Researcher: The target is the phosphate ABC transporter substrate-binding protein of Poseidonibacter ostreae: MFLFFSINLNASSLAVIVSKDSSIENISKKELSKIFLSKTKKLPNGDKSLTLEYINKKYQSEFYKIVCNKNEKQLKKYWAKMIFTGRGQPPKKLKSIEELISFVQNNKNAISYIPTSHMNDNLKIIMEIR

The starting binder is a nanobody, numbered sequentially along its chain: QVQLVESGGGLVQAGGSLRLSCAASESLFSFDLLGWFRQAPGPEREFVATISGGDGSTYYRNSVKGRFTISRDNAKNTVYLQMNNMKPEDTAVYYCAALRVSSDDYGESKTYWGQGTQVTVSS

Backbone model:
């Protein structure tokens, strides 16, 4: 007999995170989109943003579609124009989720997203993505 | 390996015109953007004009709008910059550049540069 776990329709696969030491408690989707699309260089509290992600095609595709309403083709076009014209850079990419988590928990100005299964007590969730 | 070769630089009087060419070693469609940048003594390299490798849409630095035109010839793998009504402040080394962004959208990019061609506008 298999145990059936209820699927929580409000459960998210991704959490937007900052350090526990950050003054930021929550963020709107609009503010998050501006930060991750380099339309602003500042966090909602006015501090300079250290915007990061780790390399994972599935989670990057999910994040940008939900938060920024951009598929991979649209995002490629967006970044090509931003990079080439000097208007902005994509988030800093880390190859290891462990490096990303360590960086965010140790830098109060860092913002990123991770799978909710990788949360720890040194991180704070400021938005859940579903 | 990508190669970009500029030509057409030189000396021109203020109000004059020059046409720069950039021959690419592969199809222009393989790049997301191609364009022209310039560097005067002291300041960092600045963008001048860009053209999409895909749909050919263009974008200009404000100070050159209406004076400069970027265009392409896909059959010759060549990008052009027509520079009209030139001013002494247009004096710089002009670089052809091409950008390729990863198809996986990881934000990885590679910019390829030409060797540069000197443009001098005398008053």
């Amino acid at each position: 007999m298999f145990l059936f776990f209820s699927i929580n329709l409000n459960a998210s696969s991704l959490a937007v995170i900052v350090s526990k030491d950050s003054s930021i408690e929550n963020i709107s989707k609009k503010e998050l989109s501006k930060i991750f699309l380099s339309k602003t260089k500042k966090l909602p509290n006015g501090d300079k943003s250290l915007t990061l992600e780790y390399i994972n095609k599935k989670y990057q595709s999910e994040f940008y579609k939900i938060v920024c309403n951009k598929n991979e083709k649209q995002l490629k076009k967006y970044w090509a124009k931003m990079i080439f014209t000097g208007r902005g850079q994509p988030p800093k990419k880390l190859k290891s989720i462990e490096e990303l988590i360590s960086f965010v928990q140790n830098n109060k100005n860092a913002i990123s997203y991770i799978p909710t299964s990788h949360m720890n007590d040194n991180l704070k969730i400021i938005m859940e993505i579903r | 390996q990508v190669q970009l070769v500029e030509s057409g630089g030189g000396l021109v009087q203020a109000g004059g015109s020059l046409r720069l060419s950039c021959a690419a070693s592969e199809s222009l469609f393989s790049f997301d953007l191609l364009g022209w940048f310039r560097q005067a003594p002291g300041p960092e390299r600045e963008f001048v004009a860009t053209i999409s490798g895909g749909d050919g849409s263009t974008y200009y630095r404000n100070s050159v709008k209406g004076r400069f035109t970027i265009s392409r010839d896909n059959a010759k793998n060549t990008v052009y910059l027509q520079m009209n009504n030139m001013k002494p402040e247009d004096t710089a080394v002009y670089y052809c550049a091409a950008l390729r962004v990863s198809s996986d959208d990881y934000g990885e990019s590679k910019t390829y540069w030409g060797q540069g061609t000197q443009v001098t506008v005398s008053s």

How does it sit?

Modeller: Every structure and binding effect here is computed, not measured. The nanobody covers a helical stretch of the target. Its Leu33, Phe37, Thr50, Ala97 and Leu99 surround target Phe84, while its Phe47 and Tyr59 meet target Thr85. Binder Asp32 and Asp55 form salt bridges with target Lys76 and Lys77, respectively. From the CDR3 loop, Val101 rests against target Lys76 and Ala80, and Tyr106 against target Ile55.

Researcher: In CDR1, Leu33 touches target Ala80 and Phe84, while Leu34 and Gly35 graze that phenylalanine. Would ordering L33I, L34I and G35L give me a better binder?

Modeller: No, a worse one is predicted. The mutant has no reliable pose. Leucine in place of tiny Gly35 may crowd target Phe84, but the swaps can't be separated.

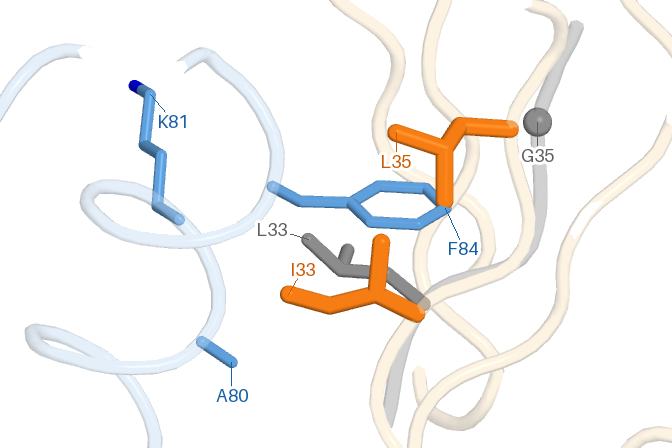
L33I and G35L overlaid on the template's pose near target Ala80, Lys81 and Phe84, with old side chains gray, new ones orange and target residues blue. Each close-up shows one of several predicted models, with close polar atoms joined by dashes; the text follows the consensus of the predictions, so the two can differ.

Researcher: Binder Asp32 pairs with target Lys76; binder Leu33 and Leu99 share target Ala80 and Phe84. D32Y, L33P and L99N: good idea or bad idea?

Modeller: Bad idea; predicted binding drops. The binder's placement is uncertain, but giving up a charge pair and two hydrophobic leucines could account for it.

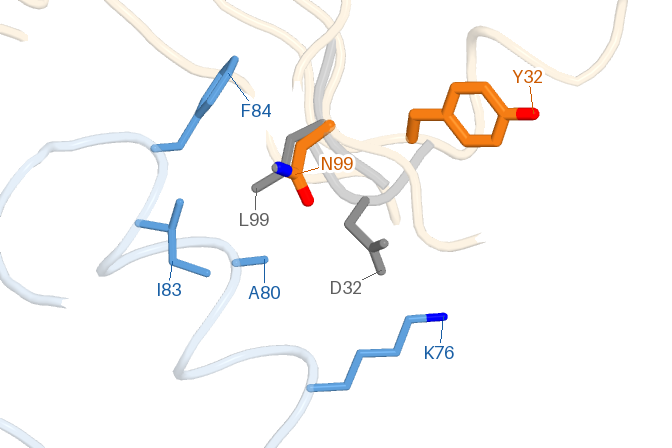
L99N and D32Y overlaid on the template's pose near target Lys76, Ala80, Ile83 and Phe84.

Researcher: How's binding affected by L33T, D104E and Y106P? Leu33 lies against target Ala80 and Phe84; in CDR3, Asp104 skims target Lys57 and Tyr106 meets target Ile55.

Modeller: It isn't, really, in the prediction, so the start remains our template. Thr33 keeps the leucine's partners, Glu104 brushes target Ile55, Gln60 and Lys93, and Pro106 meets target Trp79 and Pro90. Binder Ser57 gains a hydrogen bond to target Lys77. Gains and losses may cancel.

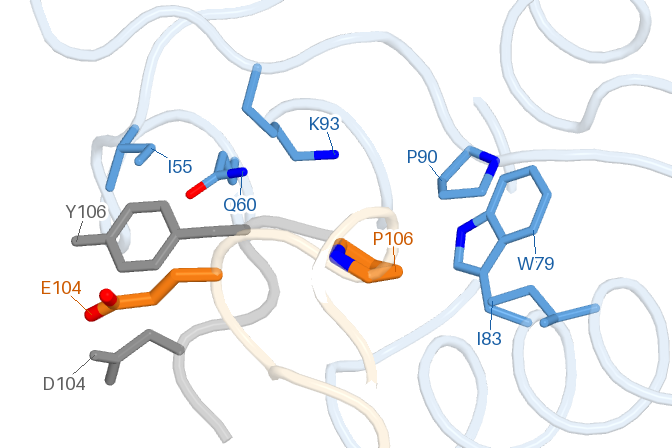
Y106P and D104E near target Ile55, Trp79, Pro90 and Lys93, with the template overlaid on the mutant's pose.

Researcher: Binder Leu33 sits against target Phe84, and Gly35 only just reaches it. How is the thermodynamic favourability of binding affected by L33I and G35P?

Modeller: It is predicted to go down, and no dependable pose emerges. Exchanging flexible glycine for rigid proline might distort the backbone beside target Phe84.

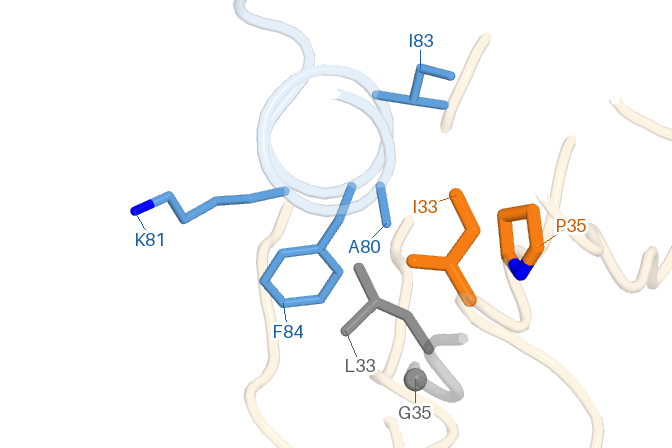
L33I and G35P near target Ala80, Lys81, Ile83 and Phe84.

Researcher: Tyr59 in CDR2 contacts target Lys81 and Thr85, and binder Tyr106 contacts target Ile55. Would Y59W and Y106W give me a better binder?

Modeller: No, an equivalent one is expected. Trp59 keeps only target Lys81, while Trp106 moves to target Gln60, Tyr64, Glu72 and Leu75. The larger rings seem to trade one patch for another.

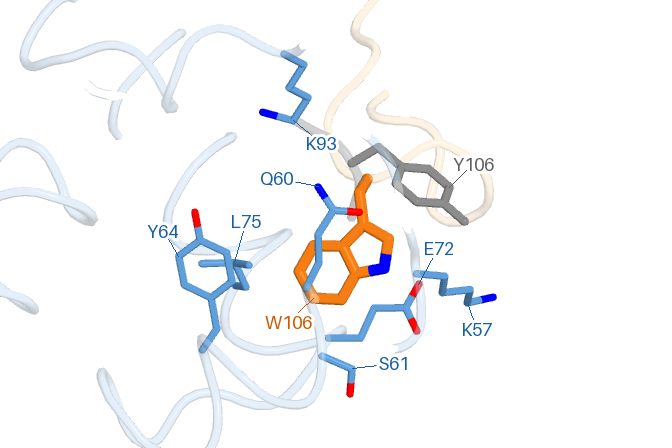
Y106W near target Gln60, Tyr64, Glu72 and Leu75.

Researcher: Binder Leu33 and Leu99 both touch target Ala80 and Phe84, and Leu99 also reaches target Ile83. L33V with L99G: good idea or bad?

Modeller: Good idea; predicted affinity rises sharply, and this mutant becomes the template. Val33 keeps both partners, Gly99 hardly reaches target Phe84, and binder Ser57 gains a hydrogen bond to target Lys77. Less bulk may let the helix seat better, though either swap could be responsible.

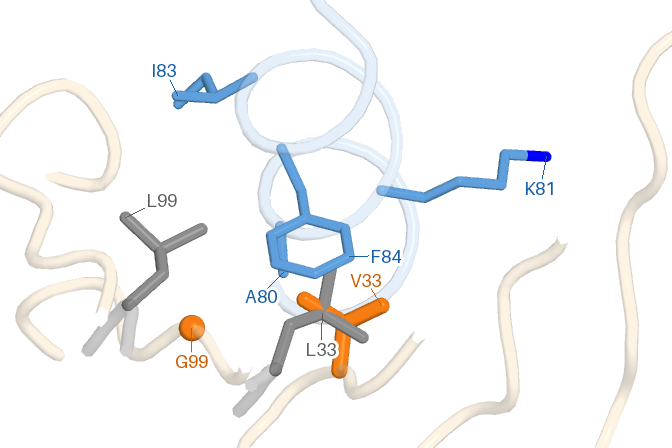
L33V and L99G near target Ala80, Lys81, Ile83 and Phe84.

Researcher: How's binding affected by D32E, L34W and S57D? Asp32 pairs with target Lys76 and touches target Ala80, Leu34 grazes target Phe84, and Ser57 makes that hydrogen bond.

Modeller: Negatively, as modelled. Glu32 preserves its contacts, Trp34 still only grazes, and binder Ser109 now meets target Ile83. However, Asp57 scarcely touches target Lys77. The lost hydrogen bond may be the cost, since an opposite charge nearby doesn't guarantee a salt bridge.

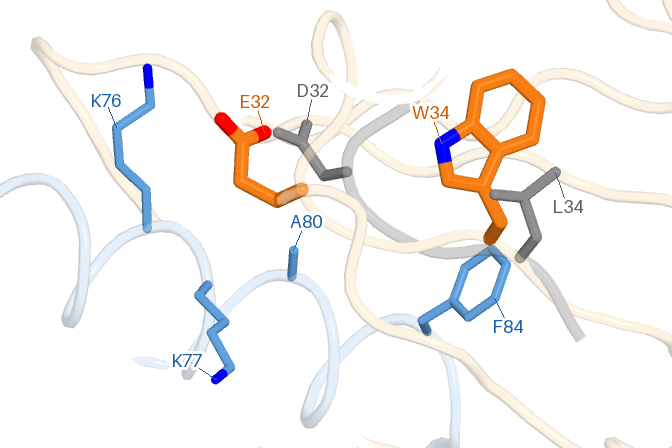
D32E and L34W near target Lys76, Lys77, Ala80 and Phe84.

Researcher: Binder Val33 rests on target Ala80 and Phe84, and binder Val101 on target Lys76 and Ala80. What do V33F and V101L do to the favourability of binding?

Modeller: It goes down steeply in the prediction, with no trustworthy pose. A phenylalanine at binder position 33 plausibly competes for the space target Phe84 needs.

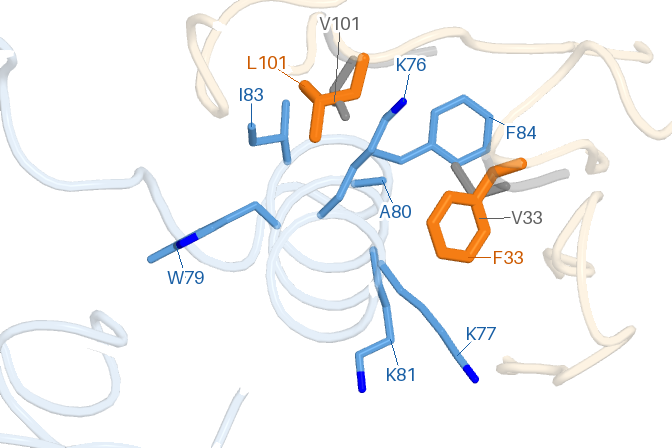
V101L and V33F near target Lys76, Trp79, Ala80 and Phe84.

Researcher: Would ordering V33L and S103P improve my binder? Val33 touches target Ala80 and Phe84, and Ser103 in CDR3 hydrogen-bonds to target Lys76.

Modeller: No, it is predicted to be far worse. Leu33 contacts target Ala80, Lys81 and Phe84, while Pro103 has no lasting partner. Crowding by the leucine, loss of the hydrogen bond or a stiffened loop could each contribute.

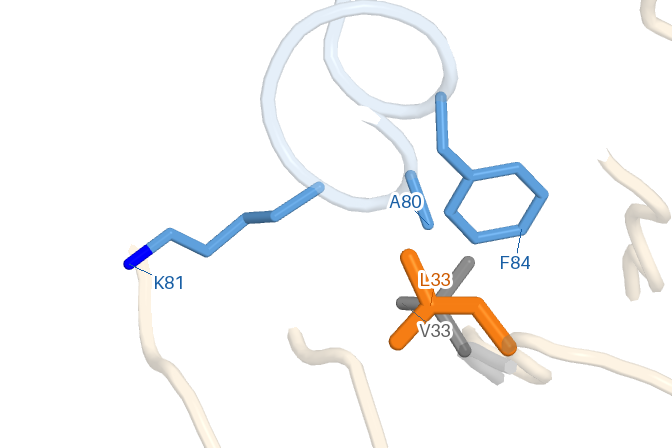
V33L near target Ala80, Lys81 and Phe84.

Researcher: Binder Asp32 meets target Lys76 and Ala80. In CDR3, Ala98 skims target Phe84, and Gly107 skims target Ile83 and Pro90. Are D32Q, A98W and G107I a good idea?

Modeller: A bad one; computed binding drops heavily. No pose is convincing. Neutral glutamine can't keep the salt bridge, and the two enlarged side chains may not fit.

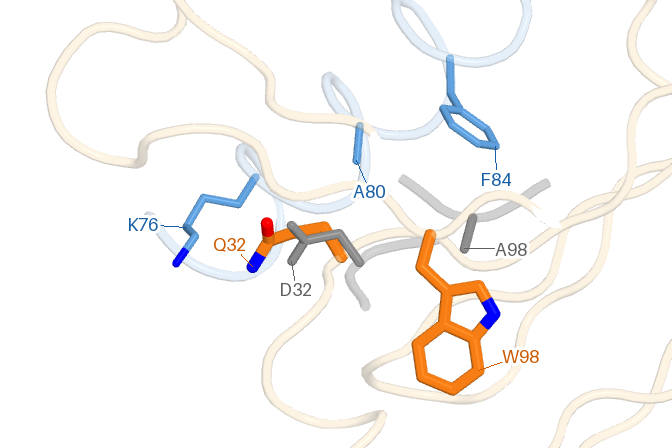
D32Q and A98W near target Lys76, Ala80 and Phe84.

Researcher: Asp55 in CDR2 forms a salt bridge with target Lys77, and binder Ala98 brushes target Phe84. How's binding affected by D55G and A98Y?

Modeller: Very negatively, by prediction. The pose is again unresolved. This mutant also removes an acid facing a target lysine while enlarging binder Ala98, so both explanations remain open.

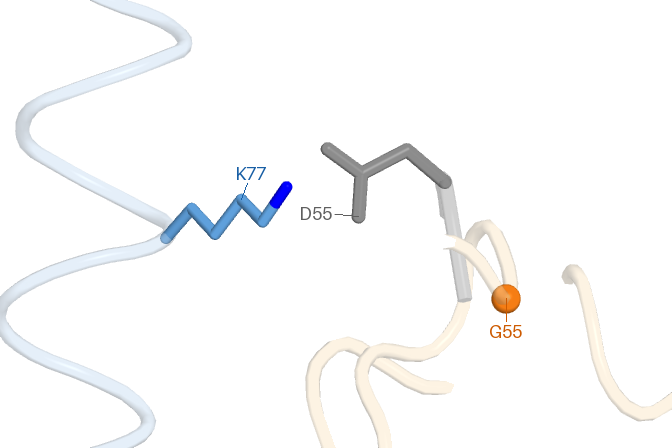
D55G near target Lys77.

Researcher: Binder Leu34 grazes target Phe84. Binder Tyr106 now lies against target Leu75, Lys76 and Trp79, hydrogen-bonding to the backbone of target Glu72. How does the favourability of binding respond to L34F and Y106W?

Modeller: It is expected to fall a long way, and the mutant can't be placed reliably. Tryptophan lacks tyrosine's hydroxyl, but it was tolerated in an earlier mutant, so bulk at binder position 34 is also suspect.

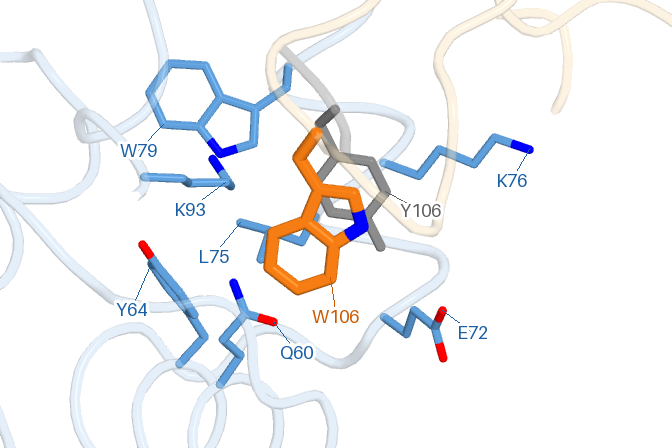
Y106W near target Glu72, Leu75, Lys76 and Trp79.

Researcher: Would L34F and S57R give me a better binder? Leu34 hardly meets target Phe84, while Ser57 hydrogen-bonds to target Lys77.

Modeller: No, a much worse one is predicted. Without a credible pose the reason is tentative: arginine may repel that lysine, and phenylalanine may disturb the nanobody's own packing.

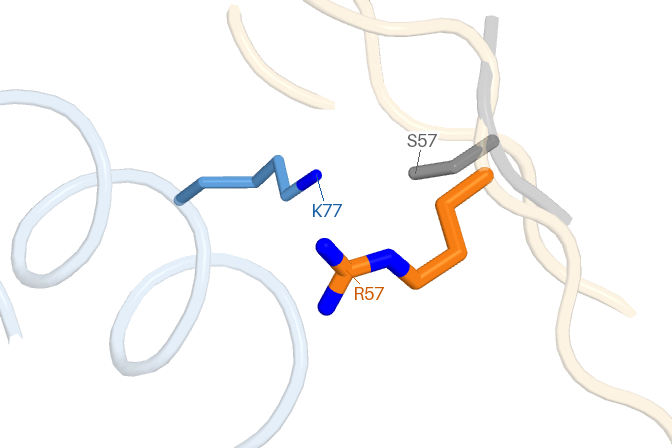
S57R overlaid on the template's pose near target Lys77.

Researcher: Ser52 in CDR2 lightly touches target Lys77, as binder Gly99 does target Phe84. S52D and G99L: good idea or bad?

Modeller: Good idea; modelled affinity rises, and both swaps enter the template. Leu99 again covers target Ala80, Ile83 and Phe84. Asp52 only brushes target Lys77, and binder Ser57 loses its hydrogen bond. Restored hydrophobic packing may help, as may the added negative charge. This suggests the earlier gain came from L33V rather than L99G.

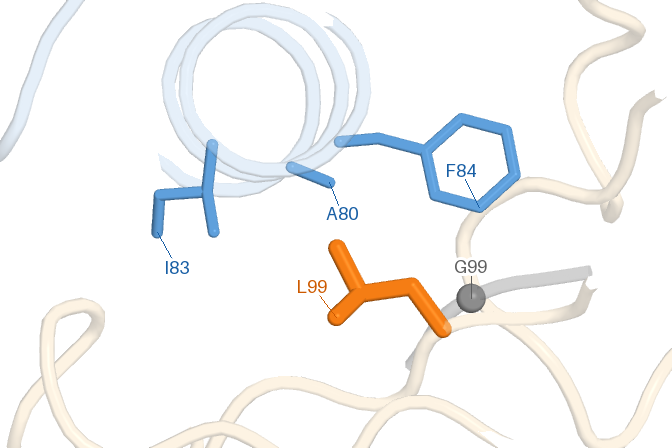
G99L near target Ala80, Ile83 and Phe84.

Researcher: In CDR3, Val101 touches target Ala80, Ser103 hydrogen-bonds to target Lys76, and Ser109 skims target Ile83. How's binding affected by V101L, S103D and S109A?

Modeller: Hardly at all, as computed, so the template stays. Leu101 spans target Lys76, Trp79 and Ala80, Asp103 forms a salt bridge with that lysine, and Ala109 still skims. Binder Tyr106 loses target Trp79, perhaps offsetting the gains.

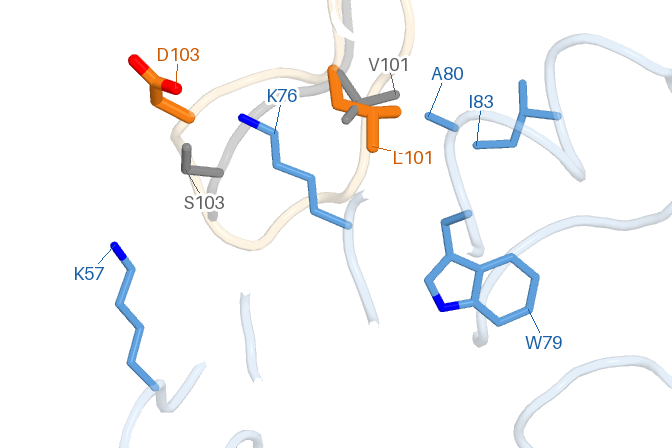
V101L and S103D near target Lys76, Trp79 and Ala80.

Researcher: Binder Val101 meets target Ala80, while Ser102 and Glu108 in the same loop have no stable target partners. How do V101L, S102D and E108N affect the favourability of binding?

Modeller: It goes up in the prediction, making this mutant the template. Leu101 adds target Lys76, while Asp102 and Asn108 remain unengaged. Binder Ser57 regains its hydrogen bond, but binder Asp105 loses a salt bridge to target Lys93, and binder Tyr106 its bond to target Glu72. These mixed changes don't clearly explain the gain.

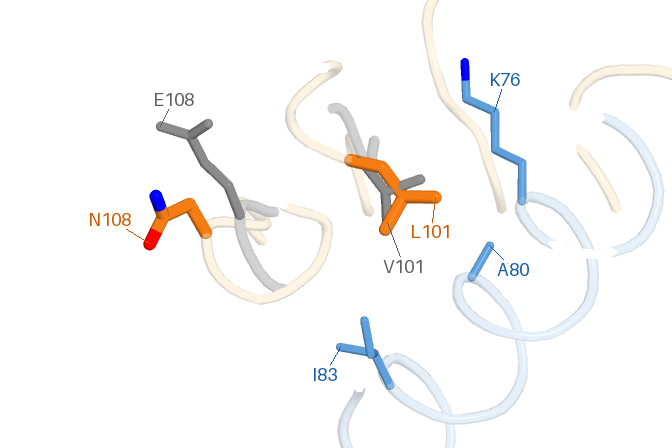
V101L and E108N near target Lys76, Ala80 and Ile83.

Researcher: Would ordering D32G, Y59R and Y106W get me a better binder? Asp32 pairs with target Lys76. Tyr59 lies along target Lys81, Thr85 and Arg87, hydrogen-bonding to the arginine, and Tyr106 meets target Leu75, Lys76, Trp79 and Pro90.

Modeller: No, a far worse one is expected. Gly32 merely grazes target Ala80, and Arg59 puts positive charge beside target Arg87. Trp106 exchanges target Pro90 for Glu72, and binder Thr111 reaches target Phe84. The missing salt bridge and added repulsion probably dominate.

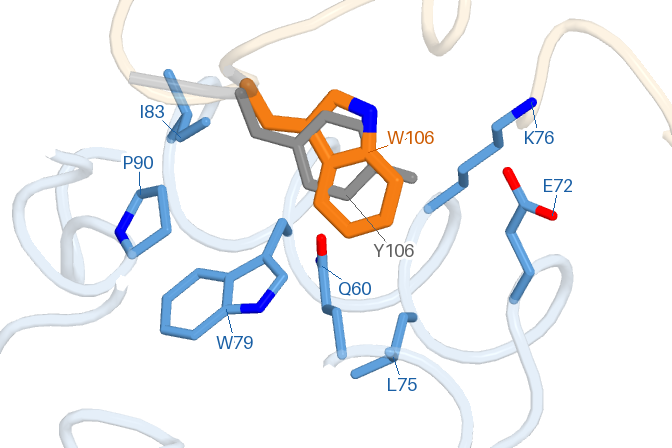
Y106W near target Glu72, Leu75, Lys76, Trp79 and Pro90.

Researcher: Leu28 in CDR1 has no persistent target contact; binder Ser103 and Ser109 brush target Lys57 and Ile83, respectively. L28I, S103D and S109A: good idea or bad?

Modeller: Neither, really. Predicted binding holds steady, and the template is unchanged. Ile28 stays unengaged, Asp103 makes a backbone hydrogen bond with target Lys57, and Ala109 settles against target Ile83. Binder Tyr59 loses its packing against target Arg87, which may even things out.

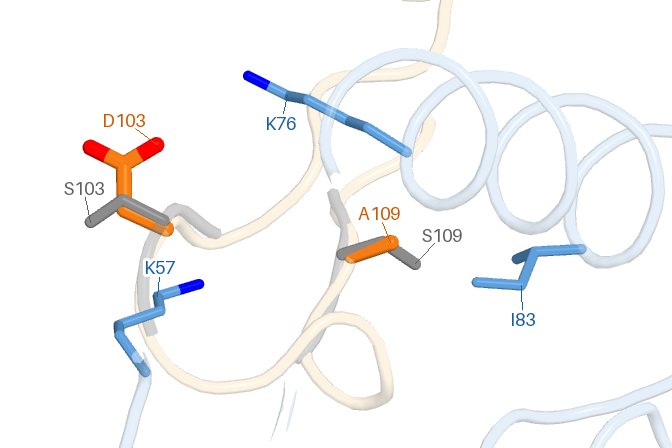
S103D and S109A near target Lys57, Lys76 and Ile83.

Researcher: Which design comes out best overall?

Modeller: The one carrying L33V, S52D, V101L, S102D and E108N: QVQLVESGGGLVQAGGSLRLSCAASESLFSFDVLGWFRQAPGPEREFVATIDGGDGSTYYRNSVKGRFTISRDNAKNTVYLQMNNMKPEDTAVYYCAALRLDSDDYGNSKTYWGQGTQVTVSS

It is predicted to bind far better than the start, with a confidently modelled interface.

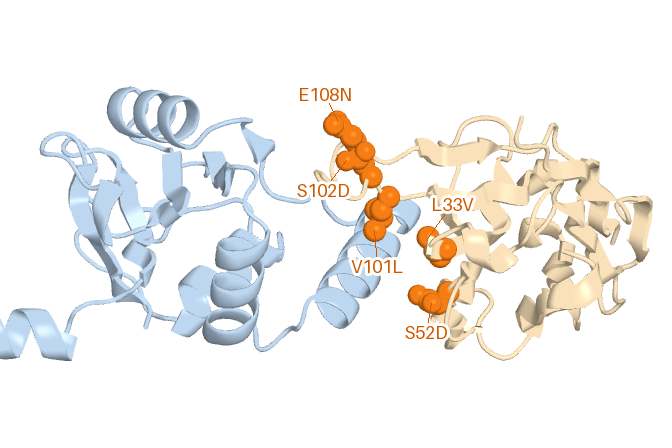
The whole final complex, with the target pale blue, the binder pale orange and side chains that differ from the start as orange spheres.

Researcher: What does this target want from a binder?

Modeller: The predictions favour a fitted, largely hydrophobic pocket for target Ala80 and Phe84, built from binder Val33, Phe37, Thr50, Ala97 and Leu99, with Leu101 alongside. Compact valine at 33 with leucine at 99 appears to suit it.

Around that pocket, they favour acidic and polar partners for the target's lysines: binder Asp32 for Lys76, and binder Asp52, Asp55 and Ser57 for Lys77. Aromatic rings cover the flanks, with binder Phe47 on target Thr85, binder Tyr59 on target Lys81, Thr85 and Arg87, and binder Tyr106 on target Leu75, Lys76, Trp79 and Pro90.

Since the swaps came in groups, individual preferences are inferences. Still, the predictions favour avoiding added bulk at binder positions 33 to 35 and 98, proline at 33 or 35, removal of the acids at 32 and 55, and positive charge at 57 or 59.